# Nanobody design against bacterial L-rhamnose mutarotase

The starting design was a 116-residue nanobody (VHH), modelled against a mostly helical patch of a bacterial L-rhamnose mutarotase. Structures and outcomes were computed, not measured: every change in binding reflects how a structure prediction model rated that variant's interface.

Target sequence: MKCRMFSAFRLKPESVPEYVRLHQQVWPELLQVYREAGITQISCFLNGCDVVVYSEYEQEVYQQAKESLSHNSIELRWQALMQTLRDPYFQVLRFEEIFHMSALEGNL

Starting nanobody: EVQLQASGGGLVQAGGSLRLSCAASRSLDDFVWTGWYRQAPGKQRELVASITLNGKLNYPDSVKGRFAISRDNAENTVYLQMNSLKPEDTAVYYCNTLDRRARDFWGQGTQVTVSS

A model of the two together, with the target as the first chain:
């Protein structure tokens, strides 16, 4: 079953250029780790210092993989790097999905 | 540019302790992440401990409660305290760092051998 996740956070103003640069060339091995964990889409959007991240994942694959992902060395290194760019005083926001539409799926 | 020297390995009886050291040629504040890995003959290298710049720790279940990573900024050194050692902990241990520009550095390995 495909699930969706949305979160938001803020960057330090001086870190915005480096955040963008790192996302021009996200590590291929990190992308492979995410694919194997059942993550099928990730989009990062930026407005000023504000970042929103949208992702999609296969629920059963992700549920079995998420503990291993939380200890994966490639993921840990990427998150350690990202942590230095984020504003430590802004709490990450998580959002409840209240509407979803898929134009092609099944019900017509 | 970054030199990492891992040391402190040796032969130890099961149940014993060792402390590994990873001495860096630069300030530890330059590294957003430091990890200790091990590799036994014929096996994949695996992460056994890590520490971030902000002090966040990570351990896999296989060593949790027995291994502790720490750092000494005055000595530019990261430590791995290994307690309650088992023969399964026998491996070459490596340290690795990631700097603020996402550059990756590896030390030479140090051998740990745990006899039963």
């Amino acid at each position: 079953m495909k699930c969706r996740m949305f979160s938001a956070f803020r960057l330090k103003p001086e870190s915005v250029p480096e955040y963008v640069r790192l996302h021009q060339q996200v590590w291929p091995e990190l992308l492979q780790v995410y694919r194997e964990a059942g993550i099928t889409q990730i989009s990062c959007f930026l407005n000023g210092c504000d970042v929103v991240v949208y992702s999609e994942y296969e629920q059963e694959v992700y549920q079995q993989a998420k503990e291993s992902l939380s200890h994966n060395s490639i993921e840990l290194r990427w998150q350690a790097l990202m942590q230095t760019l984020r504003d430590p005083y802004f709490q990450v926001l998580r959002f409840e999905e209240i509407f979803h539409m898929s134009a092609l799926e099944g019900n017509l | 540019e970054v030199q990492l020297q891992a040391s402190g390995g040796g032969l130890v009886q099961a149940g014993g302790s060792l402390r590994l050291s990873c001495a860096a040629s630069r300030s530890l504040d330059d590294f957003v992440w430091t990890g200790w890995y091990r590799q036994a003959p014929g096996k994949q290298r695996e992460l056994v401990a890590s520490i971030t710049l902000n002090g966040k720790l990570n351990y896999p279940d296989s060593v949790k409660g027995r291994f502790a990573i720490s750092r000494d900024n005055a000595e530019n050194t990261v430590y791995l305290q290994m307690n309650s050692l088992k023969p399964e902990d026998t491996a070459v241990y490596y340290c690795n760092t990631l700097d603020r520009r996402a550059r990756d550095f590896w030390g030479q390995g140090t051998q740990v051998t745990v006899s039963s």

Residues are numbered sequentially along each chain, not by an antibody scheme. In CDR1, Val32 rested on the target's Ala80, Leu81 and Thr84, and Trp33 on its Arg77 and Ala80. Framework residues Tyr37 and Leu47 covered target Ser73. In CDR2, Thr52 met target Ala80, while Asn58 hydrogen-bonded to target His71 and lay against Leu76. In CDR3, Leu98 contacted the target's Trp27 and Arg77, and Arg101 sat near the like charge of target Arg21. Each candidate was made from, and compared with, the best design so far, called the parent sequence.

1. K56L/L98Y/A102M ranked far lower than the parent sequence and was dropped. Lys56 in CDR2 had made no lasting contact, but in CDR3 Leu98 had rested on target Trp27 and Arg77, and Ala102 had grazed target Leu22, Trp27 and Leu81. The candidate could not be placed reliably. Two larger side chains near Trp27 may have crowded that spot, though no edit was isolated.

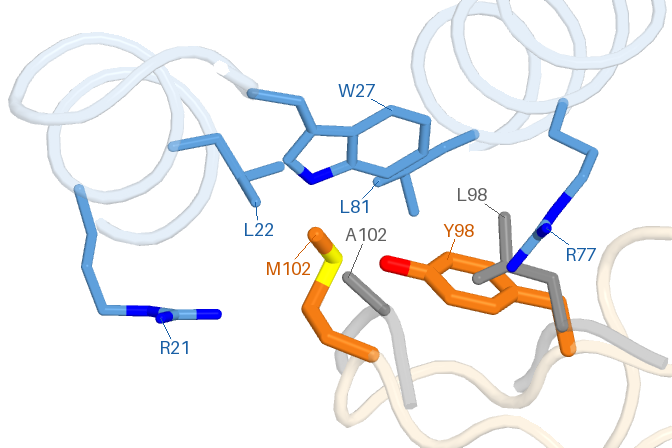
L98Y and A102M near target Arg21, Leu22, Trp27, Arg77 and Leu81, with old side chains in gray, new ones in orange and target residues in blue. Only one of the repeated predictions is pictured each time, with dashes for its possible hydrogen bonds; the description keeps to bonds found in a majority of the models.

2. W33Y/N54Y/L98D caused a large decrease in predicted affinity, and no dependable binding mode remained. The edits altered Trp33, which had covered target Arg77 and Ala80, Asn54 at the fringe near target Gln83, and Leu98. Aspartate might seem a natural partner for Arg77, but it lacks the nonpolar surface that leucine had offered to target Trp27. Either tyrosine could also have contributed.

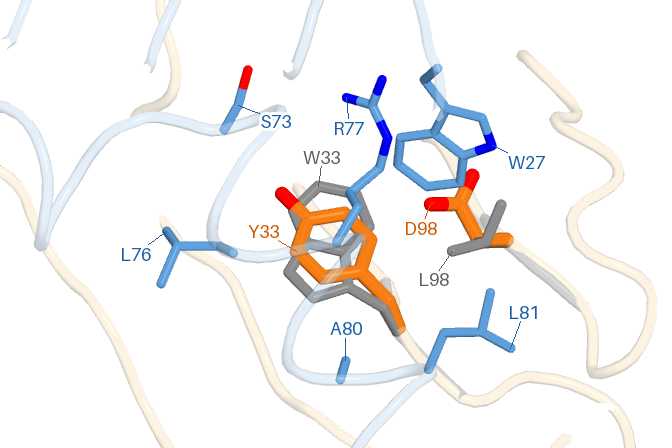
L98D and W33Y, laid onto the parent's pose, near target Trp27, Leu76, Arg77 and Ala80.

3. L98W scored far below the parent sequence. This single edit removed the leucine that had fitted against target Trp27 and Arg77, and the model no longer settled on a convincing pose. Tryptophan is also hydrophobic, so the likely problem was the size and shape of its rigid double ring.

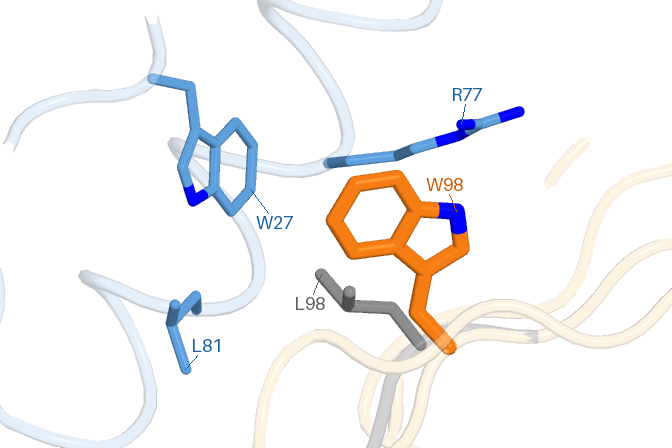
L98W beside target Trp27, Arg77 and Leu81.

4. R100N was predicted to destabilize the complex severely. Arg100 in CDR3 had only brushed the target's Glu18, Leu81 and Thr84, yet with asparagine there the nanobody's placement became uncertain. Such light contacts did not explain so large a loss. The arginine may have supplied a longer-range attraction to Glu18 or supported the shape of the loop.

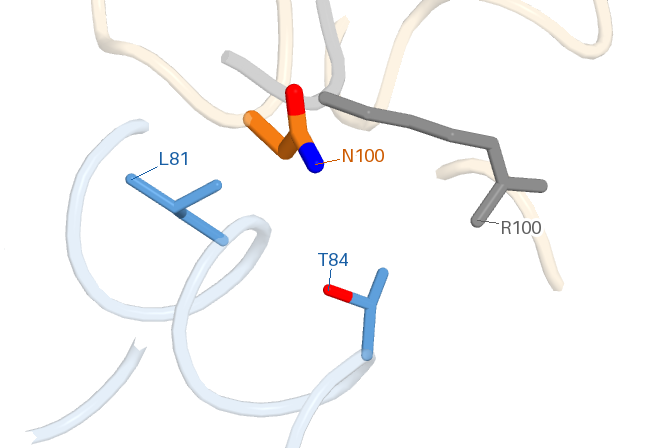
R100N, laid onto the parent's pose, near target Leu81 and Thr84.

5. With N58L/Y59P/L98I, predicted affinity decreased sharply and no reliable pose emerged. In CDR2, leucine could not reproduce the side-chain hydrogen bonding of Asn58, which had bonded to target His71, and proline constrained the backbone where Tyr59 had skimmed that same histidine. In CDR3, isoleucine moved the branch point of the side chain facing target Trp27 and Arg77. Any of these could have been responsible.

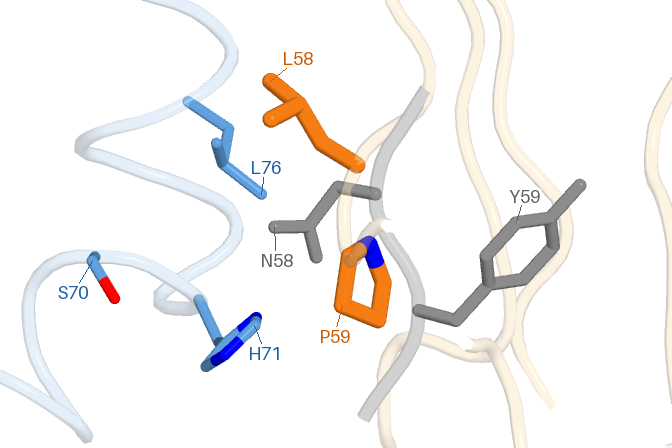
N58L and Y59P, laid onto the parent's pose, near target Ser70, His71 and Leu76.

6. N58D ranked higher and became the parent sequence. Asp58 kept the hydrogen bond to target His71 and the contact with target Leu76, and it now also lay closely against the histidine. Aspartate has nearly the shape of asparagine, but its charged carboxylate is a stronger hydrogen-bond acceptor, which plausibly suited His71 better.

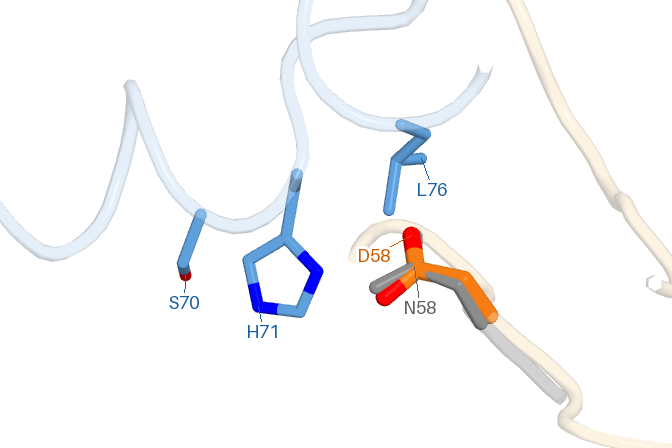
N58D beside target Ser70, His71 and Leu76.

7. N96D left predicted affinity essentially unchanged and was not kept. Asn96, at the base of CDR3, had made only glancing contact with target Arg77, and the same was true of Asp96. An opposite charge near the arginine did not produce a salt bridge in this setting.

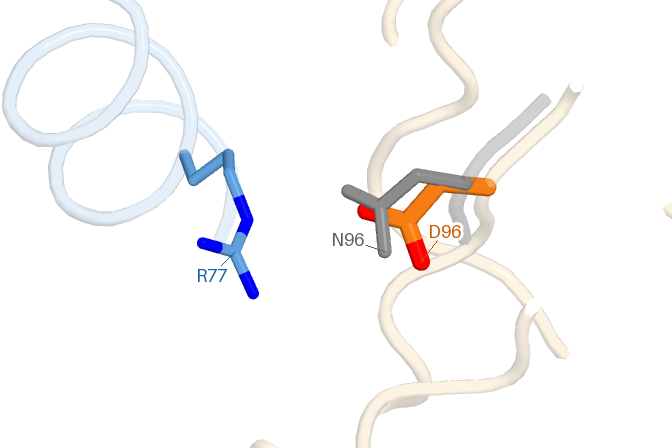
N96D near target Arg77.

8. V32L scored far below the parent sequence. Val32 in CDR1 had nestled against the target's Ala80, Leu81 and Thr84, whereas the leucine variant could not be docked with any certainty. Leucine is longer and branches farther from the backbone, so this patch of helix appeared to need the compact shape of valine as well as its hydrophobicity.

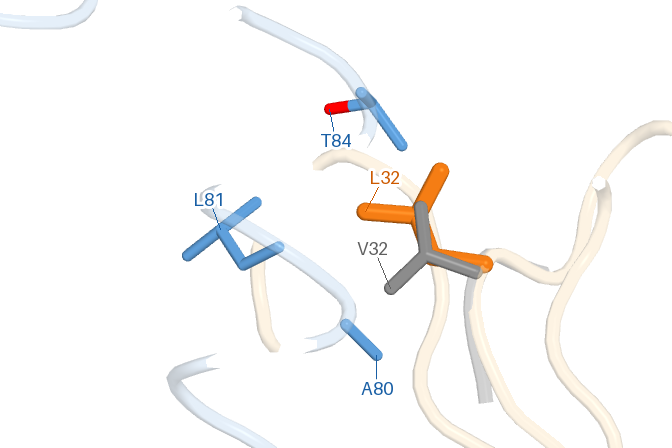
V32L beside target Ala80, Leu81 and Thr84.

9. W33F/T52V/D58T ranked about level with the parent sequence, which was retained. Phe33 contacted target Leu76 and Arg77, where tryptophan had contacted Arg77 and Ala80, and Val52 met target Ala80 as threonine had. Thr58 still lay against target His71 and Leu76 but lost the hydrogen bond, while the nanobody's Asn96 gained one to Arg77. Gains and losses may have cancelled.

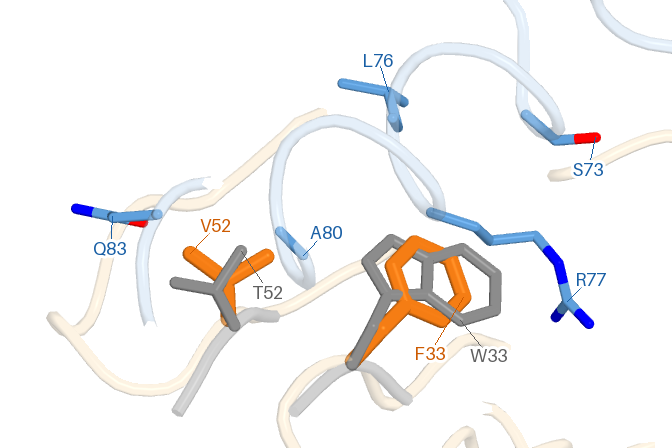
W33F and T52V near target Ser73, Leu76, Arg77, Ala80 and Gln83.

10. W33F alone increased predicted affinity and was carried forward. Phe33 kept tryptophan's contacts with target Arg77 and Ala80 and added target Leu76, and the nanobody's Asn96 again hydrogen-bonded to Arg77. The smaller ring apparently sat better along the helix. The result also suggested that T52V and D58T, singly or together, had offset this benefit in the previous candidate.

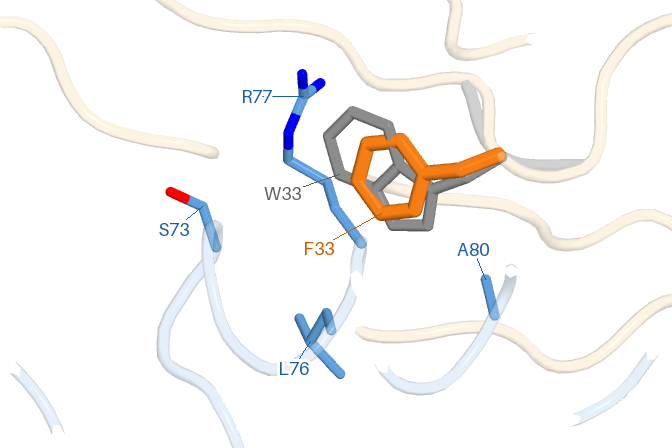
W33F beside target Ser73, Leu76, Arg77 and Ala80.

11. L57E scored about the same as the parent sequence and was set aside. Neither leucine nor glutamate at this CDR2 position made sustained contact with the target. Although it neighboured Asp58, the side chain seemed to lie outside the interface, where a new charge mattered little.

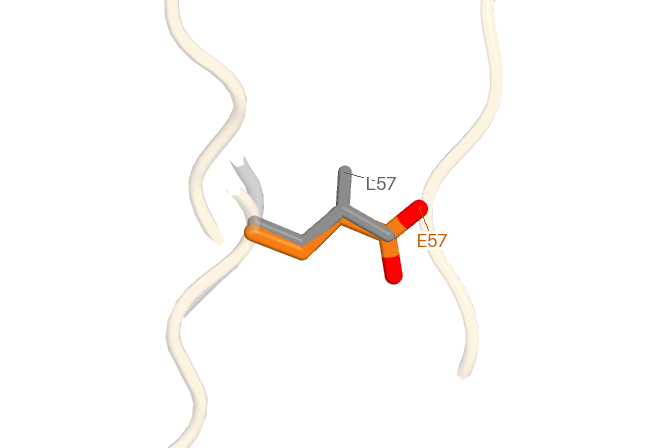
L57E, with no target residue close enough to be drawn.

12. N54G/R100Y/R101N ranked far lower. In the parent sequence, Arg101 by now formed a salt bridge with target Glu18 and a backbone hydrogen bond to target Arg21, and Asn101 only grazed both. Tyr100 settled against target Thr84, but Gly54 lost a faint contact with target Gln83 and the nanobody's Leu98 came away from target Trp27. Removing both arginines near Glu18 was a plausible cause, although the edits were not separated here.

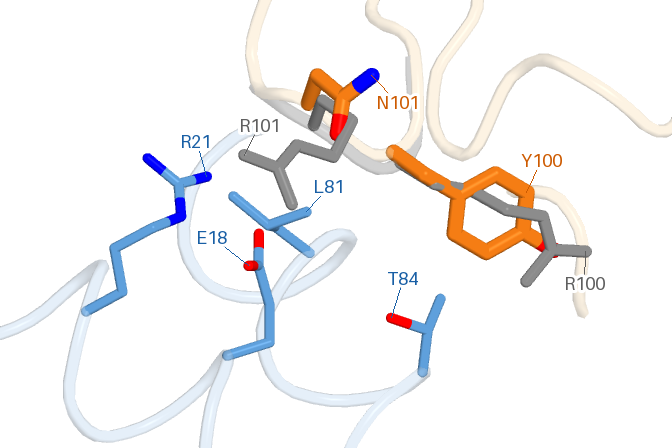
R100Y and R101N near target Glu18, Arg21, Leu81 and Thr84.

13. N96D, now on the parent sequence containing Phe33, again made no appreciable difference to predicted affinity and was not adopted. Asn96 had been hydrogen-bonded to target Arg77, whereas Asp96 made only marginal contact. The nanobody's Asp104 already formed a salt bridge with that arginine, which may have left little for a second carboxylate to add.

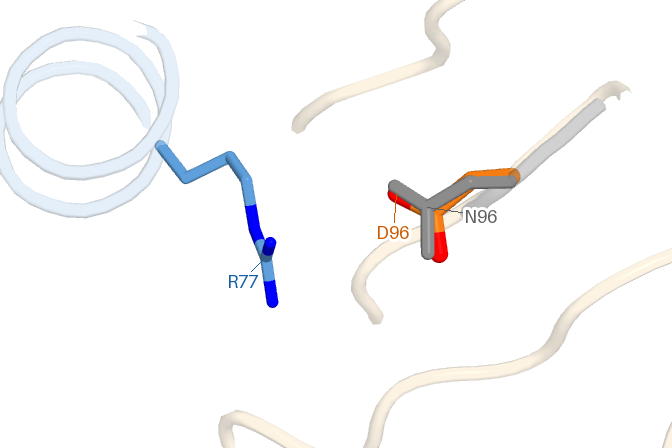
N96D and target Arg77.

14. D99E decreased predicted affinity. Both aspartate and glutamate at this CDR3 position just brushed target Leu81, so the contacts offered no explanation. The charge was unchanged, and the shorter side chain may simply have been better at supporting the loop between the nanobody's Leu98 and Arg100.

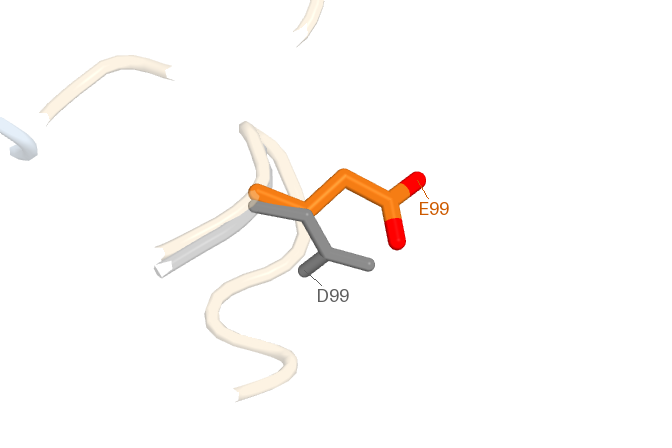
D99E, with no target residue near enough to be shown.

15. D58G was predicted to destabilize the complex. With no side chain, Gly58 lost both the hydrogen bond to target His71 and the packing against His71 and Leu76. Glycine may also have loosened CDR2. Together with N58D, this supported the idea that a short, hydrogen-bonding side chain was useful at this edge of the site.

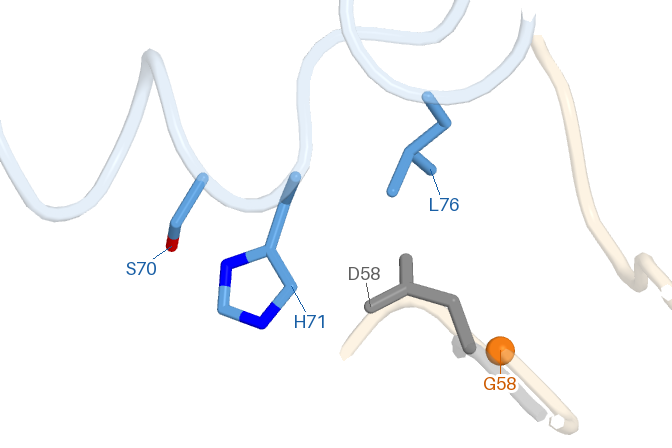
D58G near target Ser70, His71 and Leu76.

16. N96D/A102G/D104L scored above the parent sequence and replaced it. The salt bridge to target Arg77 passed from position 104 to Asp96, while Leu104 lay against the arginine and framework Tyr37 gained a hydrogen bond to it. Gly102 still skimmed target Trp27 and Leu81 but no longer Leu22, and the nanobody's Arg101 drew closer against target Glu18 and Arg21. Since N96D alone had been neutral, the gain appeared to need one or both of the other edits. Replacing Asp104 may have freed Arg77 to pair with Asp96 while giving it a nonpolar surface to lean on.

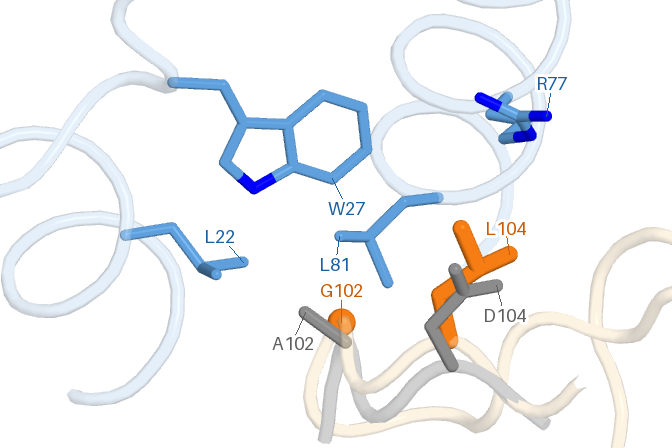
A102G and D104L near target Leu22, Trp27, Arg77 and Leu81.

17. V32P produced a steep decrease in predicted affinity. The nanobody shifted on the target, and Pro32 kept none of valine's contacts with target Ala80, Leu81 and Thr84. Proline is close to valine in size, but its ring restricts the backbone and may have reshaped CDR1. As with V32L, another nonpolar residue did not substitute for valine.

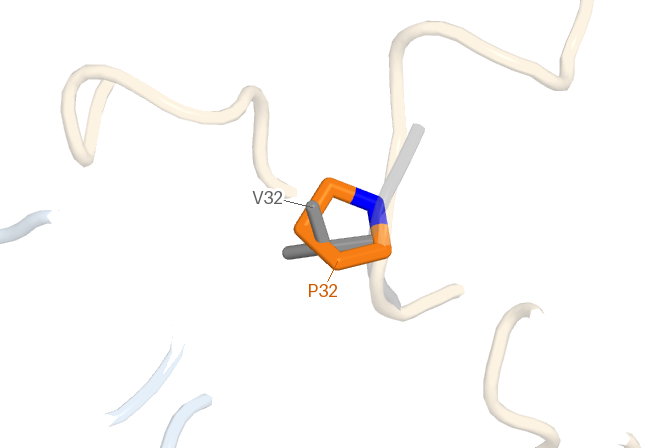
V32P, with the old nanobody laid onto the new pose and no target residue close enough to be drawn.

18. F33L ranked lower than the parent sequence. Leu33 reached the same target residues as phenylalanine, namely Leu76, Arg77 and Ala80, but the nanobody's Thr52 lost its contact with Ala80. A flat ring probably filled this space more fully. Given the result with tryptophan, an intermediate size seemed to suit the position.

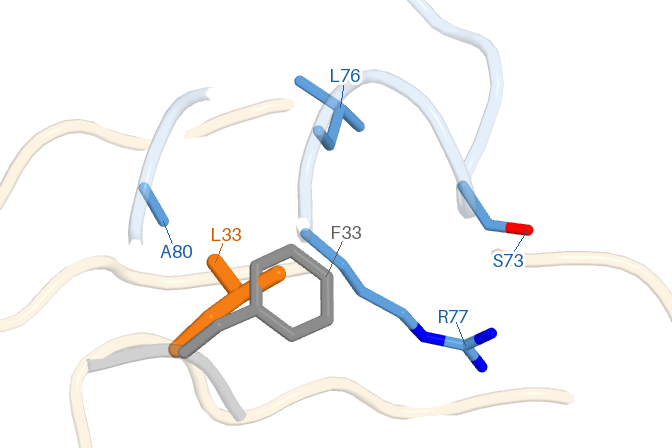
F33L beside target Ser73, Leu76, Arg77 and Ala80.

19. F33P/D58S/L104I was predicted to destabilize the complex greatly, leaving no trustworthy pose, and was discarded. It removed the ring lying on target Leu76, Arg77 and Ala80, replaced the carboxylate bonded to target His71, and reshaped the side chain resting on Arg77. Proline in CDR1 was a reasonable suspect, but the loss could not be assigned to one edit.

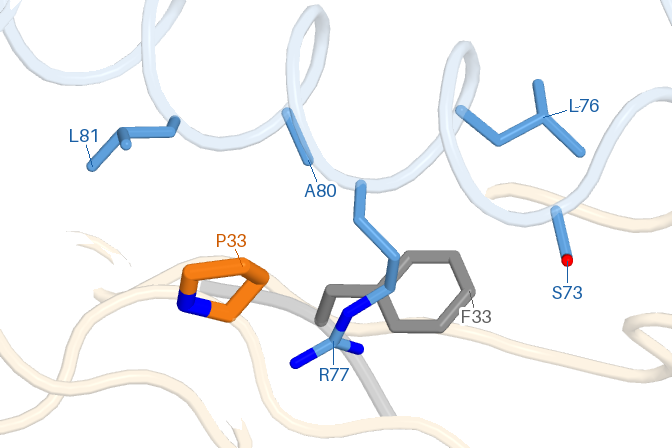
F33P near target Ser73, Leu76, Arg77, Ala80 and Leu81.

The best design overall was candidate 16, which carried W33F/N58D/N96D/A102G/D104L. It ranked far higher than the starting design, and its interface was predicted with confidence.

Final nanobody: EVQLQASGGGLVQAGGSLRLSCAASRSLDDFVFTGWYRQAPGKQRELVASITLNGKLDYPDSVKGRFAISRDNAENTVYLQMNSLKPEDTAVYYCDTLDRRGRLFWGQGTQVTVSS

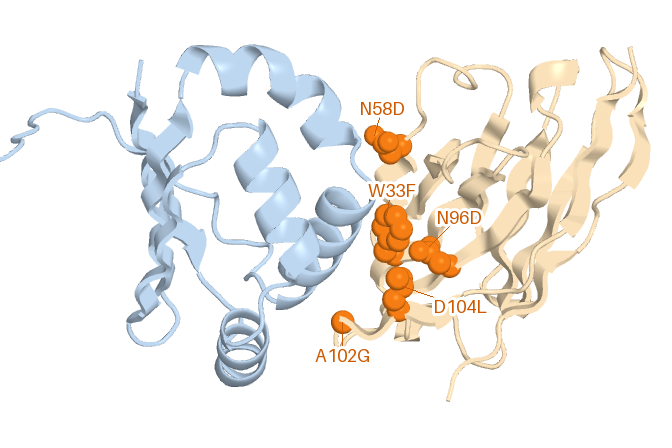
The final complex, with the target in pale blue, the nanobody in pale orange and the side chains that differ from the start as orange spheres.

The predictions favored a binder with closely fitted nonpolar side chains along the target helix from Leu76 to Thr84. That meant a compact valine at nanobody position 32 and a phenylalanine at 33, which did better than tryptophan or leucine. Thr52 added contact with target Ala80, and framework Tyr37 and Leu47 covered target Ser73. Leucine at 98 bridged target Trp27 and Arg77, and every candidate that replaced it ranked far lower, although only tryptophan was tested alone.

Target Arg77 was the hub of the modelled interface. The favored arrangement gave it a salt bridge from Asp96, a hydrogen bond from Tyr37 and packing from Phe33, Leu98 and Leu104, with Asp96, Gly102 and Leu104 supported only as a set. At the edges, the predictions preferred Asp58 facing target His71 and the retention of Arg101 facing target Glu18.

The changes to avoid, by these predictions, were extra bulk at 32 or 98, proline at 32 and loss of the side chain at 58. Asp99 and Arg100 were also best left in place, even though they made little direct contact with the target.